# A minibinder against a dinitrogenase iron-molybdenum cofactor biosynthesis domain

## The starting design and how it sits

The starting design is a helical minibinder of 66 residues: SIDYAALSLDELVAIYKREAAFPSREMLALARAGNRERFLKLFELFIDARENPGDWDHPDEEEEEQ

Its target is a bacterial dinitrogenase iron-molybdenum cofactor biosynthesis domain-containing protein, or possibly one domain of it: MKIVIPVLEDNGKSSPISEHFGHAPYFAFITLNDNSYEVEVIKNPLEEHGPGDIPNYLNDKGVNMLVVRGIGGRAIAFFEQFGIQVIRGADGTVEEIIEALKEHKLIDREYEVKEKFHNH

Predicted structure:
Amino acid sequence: MKIVIPVLEDNGKSSPISEHFGHAPYFAFITLNDNSYEVEVIKNPLEEHGPGDIPNYLNDKGVNMLVVRGIGGRAIAFFEQFGIQVIRGADGTVEEIIEALKEHKLIDREYEVKEKFHNH
Amino acid sequence: SIDYAALSLDELVAIYKREAAFPSREMLALARAGNRERFLKLFELFIDARENPGDWDHPDEEEEEQ
Repeated sequence: MKIVIPVLEDNGKSSPISEHFGHAPYFAFITLNDNSYEVEVIKNPLEEHGPGDIPNYLNDKGVNMLVVRGIGGRAIAFFEQFGIQVIRGADGTVEEIIEALKEHKLIDREYEVKEKFHNH
Repeated sequence: SIDYAALSLDELVAIYKREAAFPSREMLALARAGNRERFLKLFELFIDARENPGDWDHPDEEEEEQ
């Protein structure tokens, strides 16, 4: 599973989430495995370009989930076309967000299975 | 502004290739497949983001009251 978080600096797992998704100076890419995760922080190659290229860029990177502090409805609609899940309202460092997301991910998958079961 | 829905797929693709800083593999694959409907859908989202960058980057609900 591959997650992207817009971050203010390259400080690995300690990189703080950016308030500005479209013009964040860096992206943190997280490859999430069963027992571990790896973080790669790269400079945003689209910082000087319009935000319309970002969903395509992230989709080509194979991103499954975007985690942001805040994001506009137009951007959400675009990510939804690629099936990229958007998690809003995140705060803190990459490490803190990933730990919180592990709890939410388990809850979401469990509810998804139960809802399928409840629908007959 | 331009009525993109009135353009042919070839015209849309030419504009997309000219305007995109990162021409995506999915958009180009849709063009090769002739899938104008899906191409246009994604193209309009791309153009809308370029024309409305402030609204794209911030929550729509965050407005200050006077």

Every structure and binding outcome described here is a computational prediction rather than a measurement.

The binder's loop around Ala21 and Phe22, together with the start of helix 2, lies along a polar target surface formed by His49, Asp53, Asn56, Tyr57, Asn59 and Asp60. Binder helix 3 lays Leu42, Leu45 and Phe46 against a patch around target Phe78, Gln81 and Phe82. From helix 4, binder Trp56 reaches into a pocket lined by target Phe21, Pro51, Pro55, Arg74 and Ala75.

Each step mutates the working design, meaning the best design so far, and is compared with it.

## Helices 3 and 4

Step 1 changes leucine 42 to tyrosine in binder helix 3, and the variant is predicted to bind more weakly. Leu42 rests against target Gln81 and Phe82. A longer, rigid ring may not fit there, but the variant cannot be placed reliably on the target, so this is only an inference. Leucine stays.

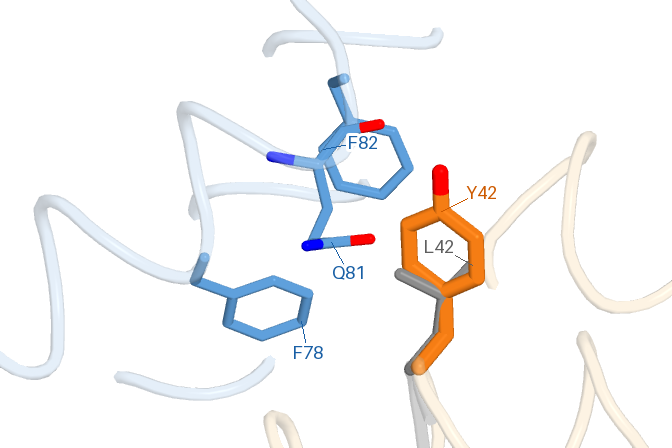
Leucine 42 to tyrosine, with the variant laid onto the earlier pose, the old side chain in gray, the new one in orange, and target Phe78, Gln81 and Phe82 in blue. Here and below, any dashes link polar atoms that lie close in one sampled model; only those that persist from model to model count as bonds in the text.

In step 2, binder helix 4 takes the mutation tryptophan 56 to phenylalanine, and the modelled interface improves. The smaller ring keeps the pocket contacts and the backbone hydrogen bond to target Gly72, and it also meets target Phe78. Nearby, binder His58 gains packing and a hydrogen bond with target His20. Phenylalanine seems to settle into this largely nonpolar pocket more comfortably, and it joins the working design.

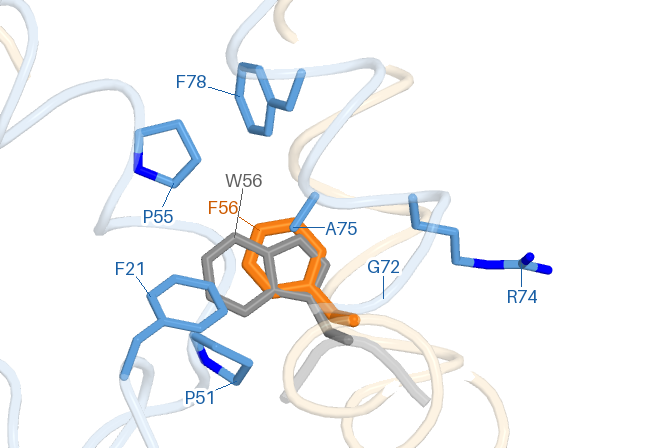
Tryptophan 56 to phenylalanine among target Phe21, Pro51, Pro55, Gly72, Arg74, Ala75 and Phe78.

## The loop before helix 2 and the face of helix 3

Step 3, alanine 20 to serine in the binder loop, leaves predicted binding about the same. Alanine only grazes target Asp53, whereas the serine hydroxyl forms a hydrogen bond with it. Meanwhile binder Arg25 loses its hydrogen bond to the backbone of target Asp60, so gain and loss may cancel. Ala20 is retained.

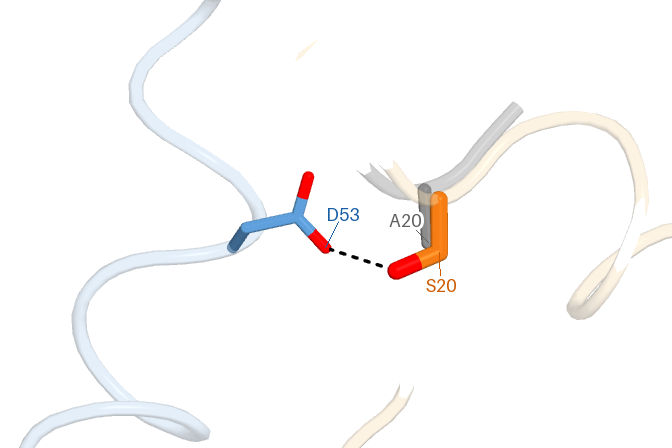
Alanine 20 to serine beside target Asp53.

Step 4 pairs arginine 38 to glutamine with alanine 49 to phenylalanine, both in binder helix 3, and the pair underperforms in silico. In the working design, Arg38 hydrogen-bonds to the side chain and backbone of target Gln81, while Ala49 lightly touches target Gly52. The variant's pose is uncertain. Glutamine could be too short or phenylalanine too bulky, but the effects cannot be separated, and neither mutation is kept.

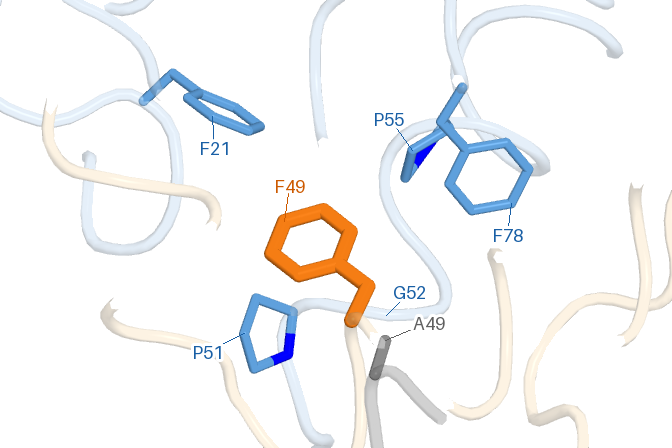
Alanine 49 to phenylalanine, with target Phe21, Pro51, Gly52, Pro55 and Phe78.

Back in the binder loop, step 5 changes phenylalanine 22 to tyrosine, which is expected to enhance affinity. In the working design's model, Phe22 has shifted from its starting position and lies against target Pro45 and Leu46. Tyrosine spans target Leu46, Asp53, Asn56, Tyr57 and Asp60, with a backbone hydrogen bond to Asp53 and a side-chain one to Asp60. A ring tipped with a hydroxyl plausibly suits a surface that offers both packing and a carboxylate. Tyr22 is carried forward.

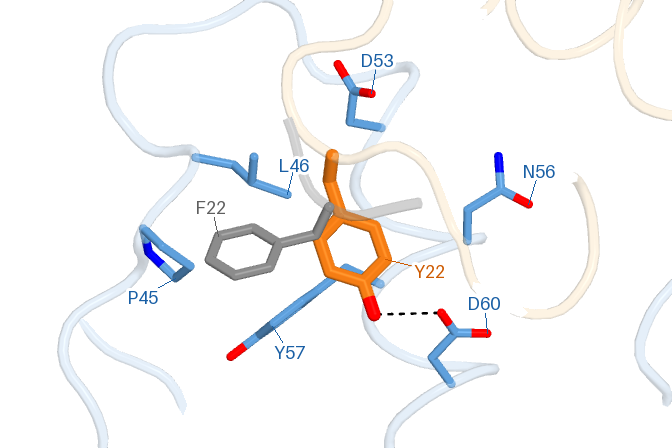
Phenylalanine 22 to tyrosine, with target Pro45, Leu46, Asp53, Asn56, Tyr57 and Asp60.

## The binder loops and the pocket under helix 4

Step 6 mutates two binder loops, alanine 20 to glutamate and histidine 58 to phenylalanine, and the modelled interface deteriorates sharply. No dependable pose emerges, so any explanation rests on the old contacts. Glutamate would bring a negative charge close to target Asp53, and phenylalanine cannot reproduce the side-chain hydrogen bond from His58 to target His20. Either or both could be responsible, and the pair is dropped.

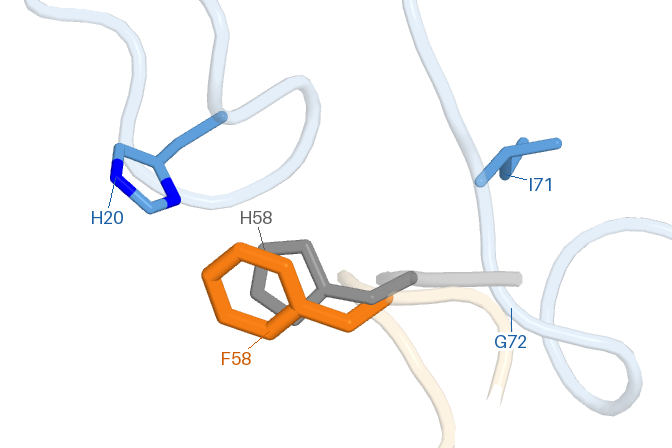
Histidine 58 to phenylalanine near target His20, Ile71 and Gly72.

Step 7, phenylalanine 56 to leucine in binder helix 4, is predicted to destabilize the complex. Leucine still touches target Phe21, Pro51 and Ala75 and keeps the backbone bond to Gly72, but it loses packing against target Pro55, Arg74 and Phe78. Hydrophobicity alone appears insufficient. Compared with tryptophan and leucine, only phenylalanine packs against Phe78, which suggests that the pocket favors a flat ring of intermediate size. Phe56 remains.

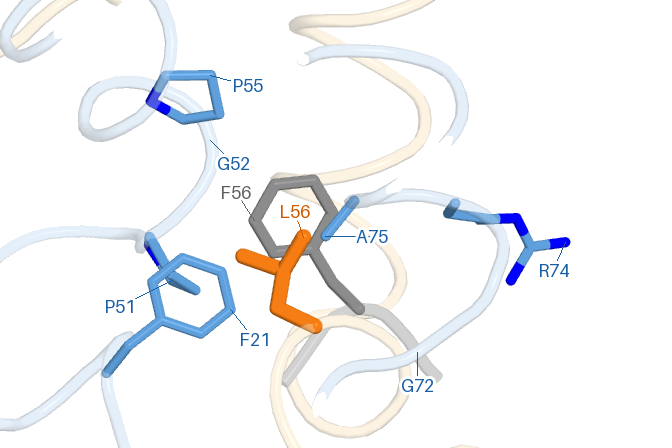
Phenylalanine 56 to leucine among target Phe21, Pro51, Gly52, Pro55, Gly72, Arg74 and Ala75.

## Helix 2 and its loop along the polar surface

In step 8, glutamate 26 to arginine in binder helix 2 makes little difference in silico. Both side chains hydrogen-bond to target Asn59. Arginine trades contact with target Phe82 for packing against Asn59 and Asp60 and a backbone hydrogen bond to Asp60. Binder Ser24 also gains a bond to Asp60, while binder Arg25 stops packing against it. Reversing the charge seems to redistribute contacts without a net benefit, and Glu26 stays.

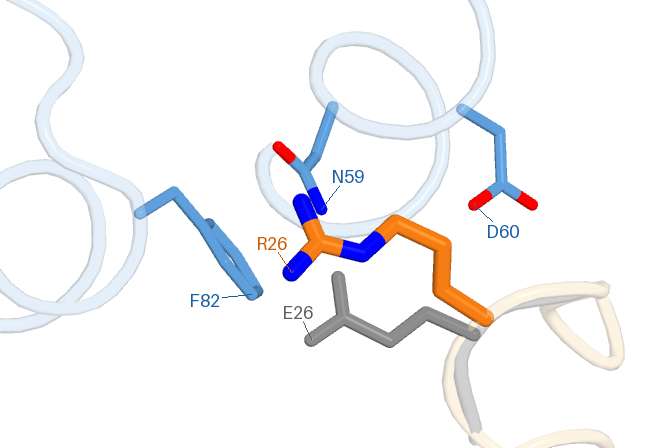
Glutamate 26 to arginine, with target Asn59, Asp60 and Phe82.

Step 9 changes tyrosine 22 to arginine in the binder loop and is expected to reduce affinity. Of tyrosine's broad footprint, only contact with target Tyr57 survives, and the hydrogen bonds to target Asp53 and Asp60 disappear. Despite its positive charge, arginine forms no salt bridge with either aspartate. Together with step 5, this suggests that the site rewards the combination of ring and hydroxyl. The working design keeps Tyr22.

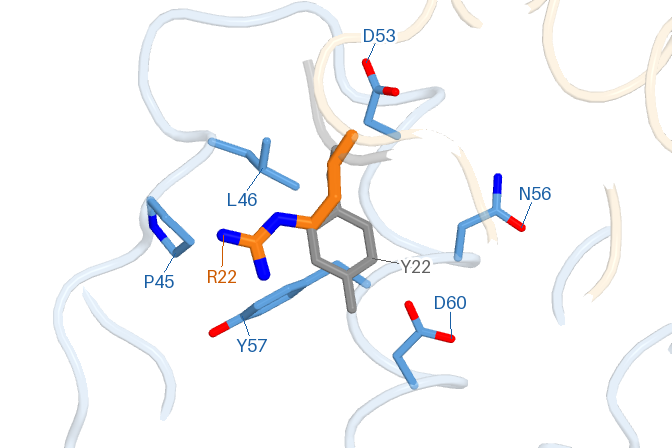
Tyrosine 22 to arginine beside target Pro45, Leu46, Asp53, Asn56, Tyr57 and Asp60.

With methionine 27 to glutamine in binder helix 2, the step 10 variant is predicted to bind more weakly. Methionine only brushes target Asn56, and glutamine makes no consistent target contact. Elsewhere, binder Tyr22 loses packing against target Asp53, and binder Phe56 picks up target Gly52. These small shifts do not clearly explain the result, although the nonpolar methionine may help to hold the neighboring loop in place. Met27 is retained.

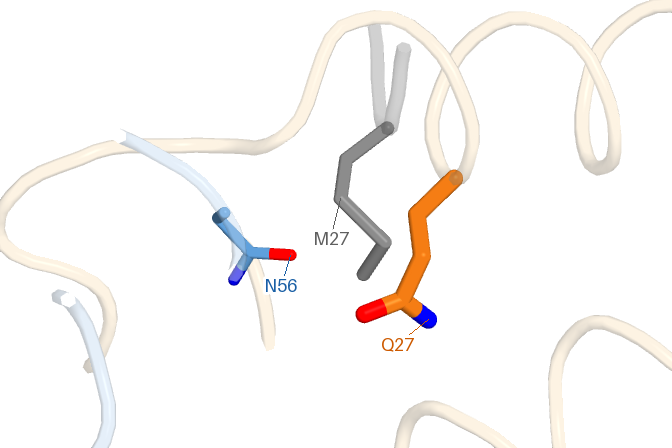
Methionine 27 to glutamine near target Asn56.

Step 11 combines alanine 21 to histidine and serine 24 to glycine in the binder loop, and the variant outperforms the working design in silico. His21 does what alanine did, lying against target His49 and bonding through its backbone to target Asp53. Ser24 rested against target Asn56, whereas Gly24 only skims Asn56 and Asp60. The contacts offer no clear reason for the gain. Histidine may cover His49 better, or glycine may relax the turn into helix 2, but neither is tested alone. Both are carried forward.

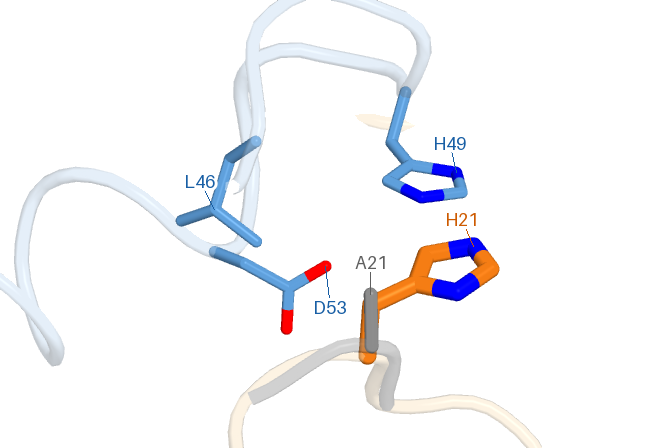
Alanine 21 to histidine, with target Leu46, His49 and Asp53.

Step 12, arginine 25 to lysine in binder helix 2, leaves expected affinity essentially unchanged. Lysine preserves the packing against target Asp60 and the hydrogen bond from the binder backbone to that residue, but loses the bond to Asp60's own backbone. That bond seems to matter little here. Arg25 stays in the working design.

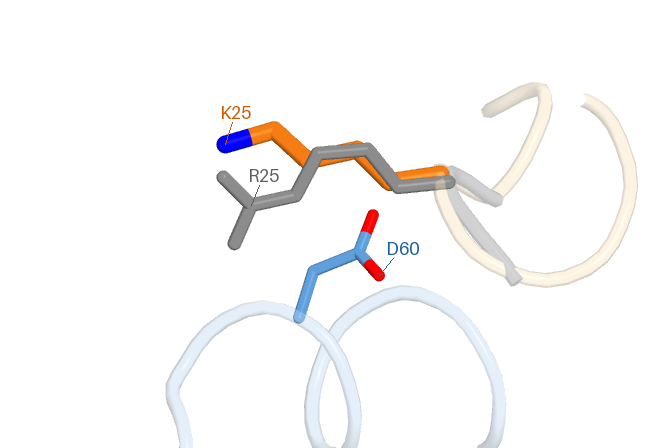
Arginine 25 to lysine beside target Asp60.

## Helices 3 and 4 around target Asp53 and Arg74

Step 13 brings phenylalanine 46 to tryptophan in binder helix 3 and aspartate 55 to proline in binder helix 4, and together they are predicted to stabilize the complex. Trp46 keeps the contact with target Phe78, gives up target Gly52 and adds a hydrogen bond to target Asp53. Its indole offers both a nonpolar face and an NH donor, which may suit this boundary between aromatic and acidic residues.

Binder position 55 only grazes target Gly72 and Gly73 before and after, with proline also brushing target Arg74, so any contribution may come from a stiffer backbone. Binder Met27 now packs against target Asn56, while binder Tyr22 loses its backbone bond to Asp53. The credit cannot be divided, and both mutations enter the working design.

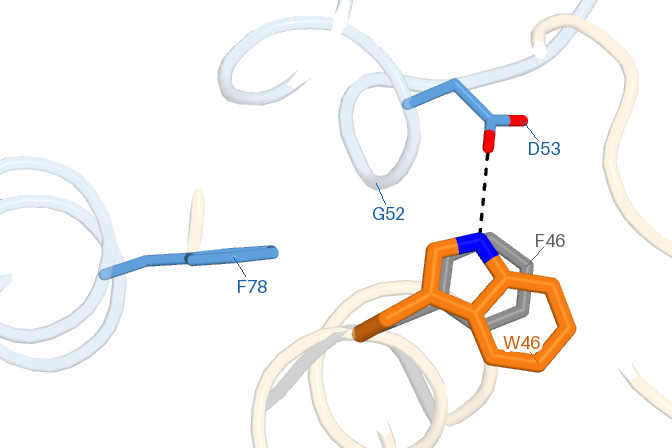
Phenylalanine 46 to tryptophan, with target Gly52, Asp53 and Phe78.

In step 14, asparagine 52 to histidine in the binder loop between helices 3 and 4 performs about the same in silico. Either side chain makes only glancing contact with target Arg74, as might be expected of a peripheral position. Asn52 remains.

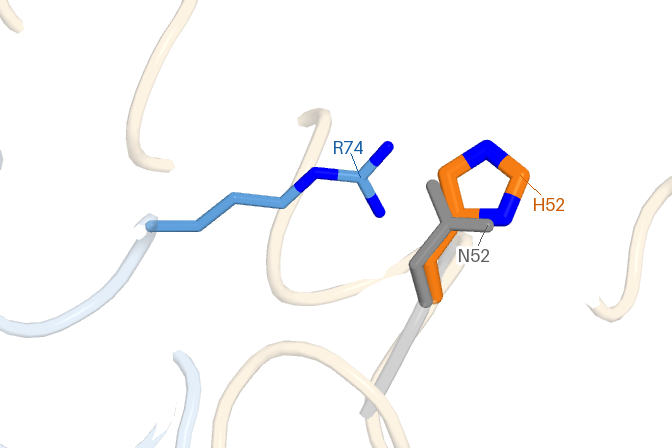
Asparagine 52 to histidine near target Arg74, with the old binder laid onto the new pose.

Step 15 changes aspartate 48 to glutamine in binder helix 3, and predicted binding holds steady. The salt bridge with target Arg74 gives way to packing against the same residue. Along the helix, binder Leu42 gains target Phe78, and binder Leu45 exchanges target Gln81 for Ala77. The new packing may compensate, or the salt bridge may be worth little. Asp48 is retained.

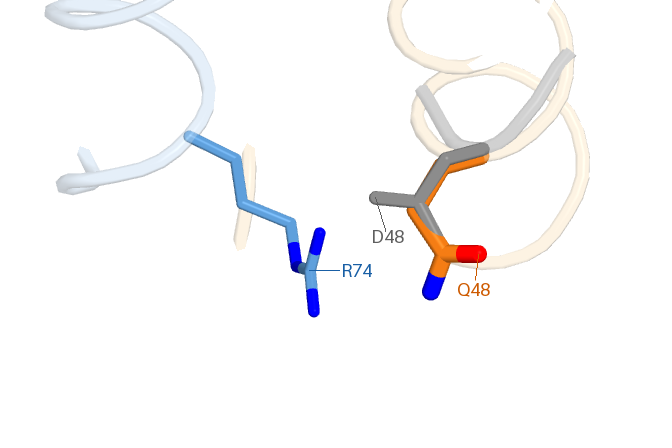
Aspartate 48 to glutamine beside target Arg74.

## The turn into helix 2

Step 16 joins glycine 24 to serine in the binder loop with methionine 27 to phenylalanine in helix 2, and the variant is predicted to bind far more weakly. Serine again rests against target Asn56, while position 27 leaves Asn56 for target Phe82.

The surrounding network rearranges. Binder Tyr16 gains a hydrogen bond to target Asn56, and binder Tyr22 gains backbone bonds to target Asp53 and Asn56. However, Tyr22 stops packing against target Asp60, and binder His21 and Arg25 lose their backbone bonds to Asp53 and Asp60, respectively. The new bonds apparently do not make up for the disturbed seating of the loop. Neither mutation can be blamed alone, and both are discarded.

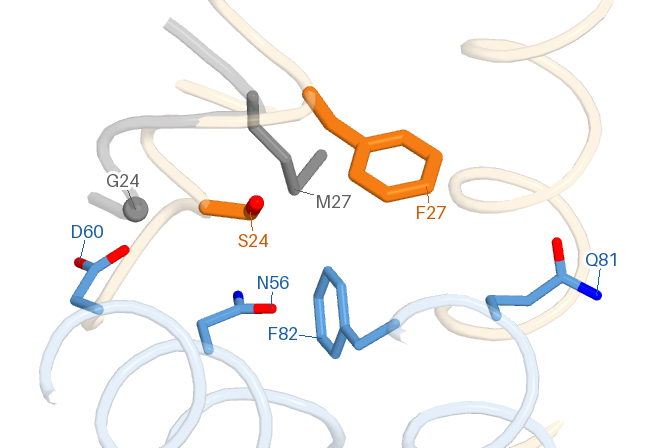
Glycine 24 to serine and methionine 27 to phenylalanine, with target Asn56, Asp60, Gln81 and Phe82.

## The whole interface

The best design overall is the working design from step 13: SIDYAALSLDELVAIYKREAHYPGREMLALARAGNRERFLKLFELWIDARENPGPFDHPDEEEEEQ

It carries alanine 21 to histidine, phenylalanine 22 to tyrosine, serine 24 to glycine, phenylalanine 46 to tryptophan, aspartate 55 to proline and tryptophan 56 to phenylalanine. It far outperforms the starting design in silico, and its interface is modelled with confidence.

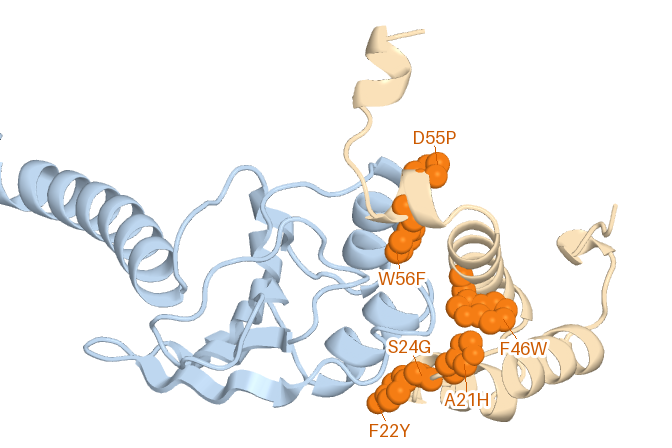
The final complex, with the target in pale blue, the binder in pale orange, and side chains that differ from the start as orange spheres.

## What this target wants from a binder

The predictions favor aromatic side chains matched to their surroundings. The clearest cases are phenylalanine at binder position 56, in the pocket between target Phe21, Pro51 and Phe78, and tyrosine at binder position 22, which covers the polar surface and bonds to target Asp60. Binder Trp46, linking target Phe78 and Asp53, is supported only together with binder Pro55, and binder His21 only together with Gly24.

Around these positions, the models favor keeping binder Leu42 and Met27 nonpolar and free of rings, and preserving the backbone bonds from binder His21 and Arg25 to the target's aspartates. Binder Arg38 and His58 are reasonable to keep as polar partners of target Gln81 and His20, although they are only mutated in pairs. Binder positions 25, 26, 48 and 52 tolerate the polar replacements tried, as position 20 tolerates serine, with no predicted gain.

In the binder, the predictions argue against leucine or tryptophan at 56, arginine at 22, tyrosine at 42 and glutamine at 27. They also disfavor Gln38 with Phe49 and, most strongly, Glu20 with Phe58 and Ser24 with Phe27.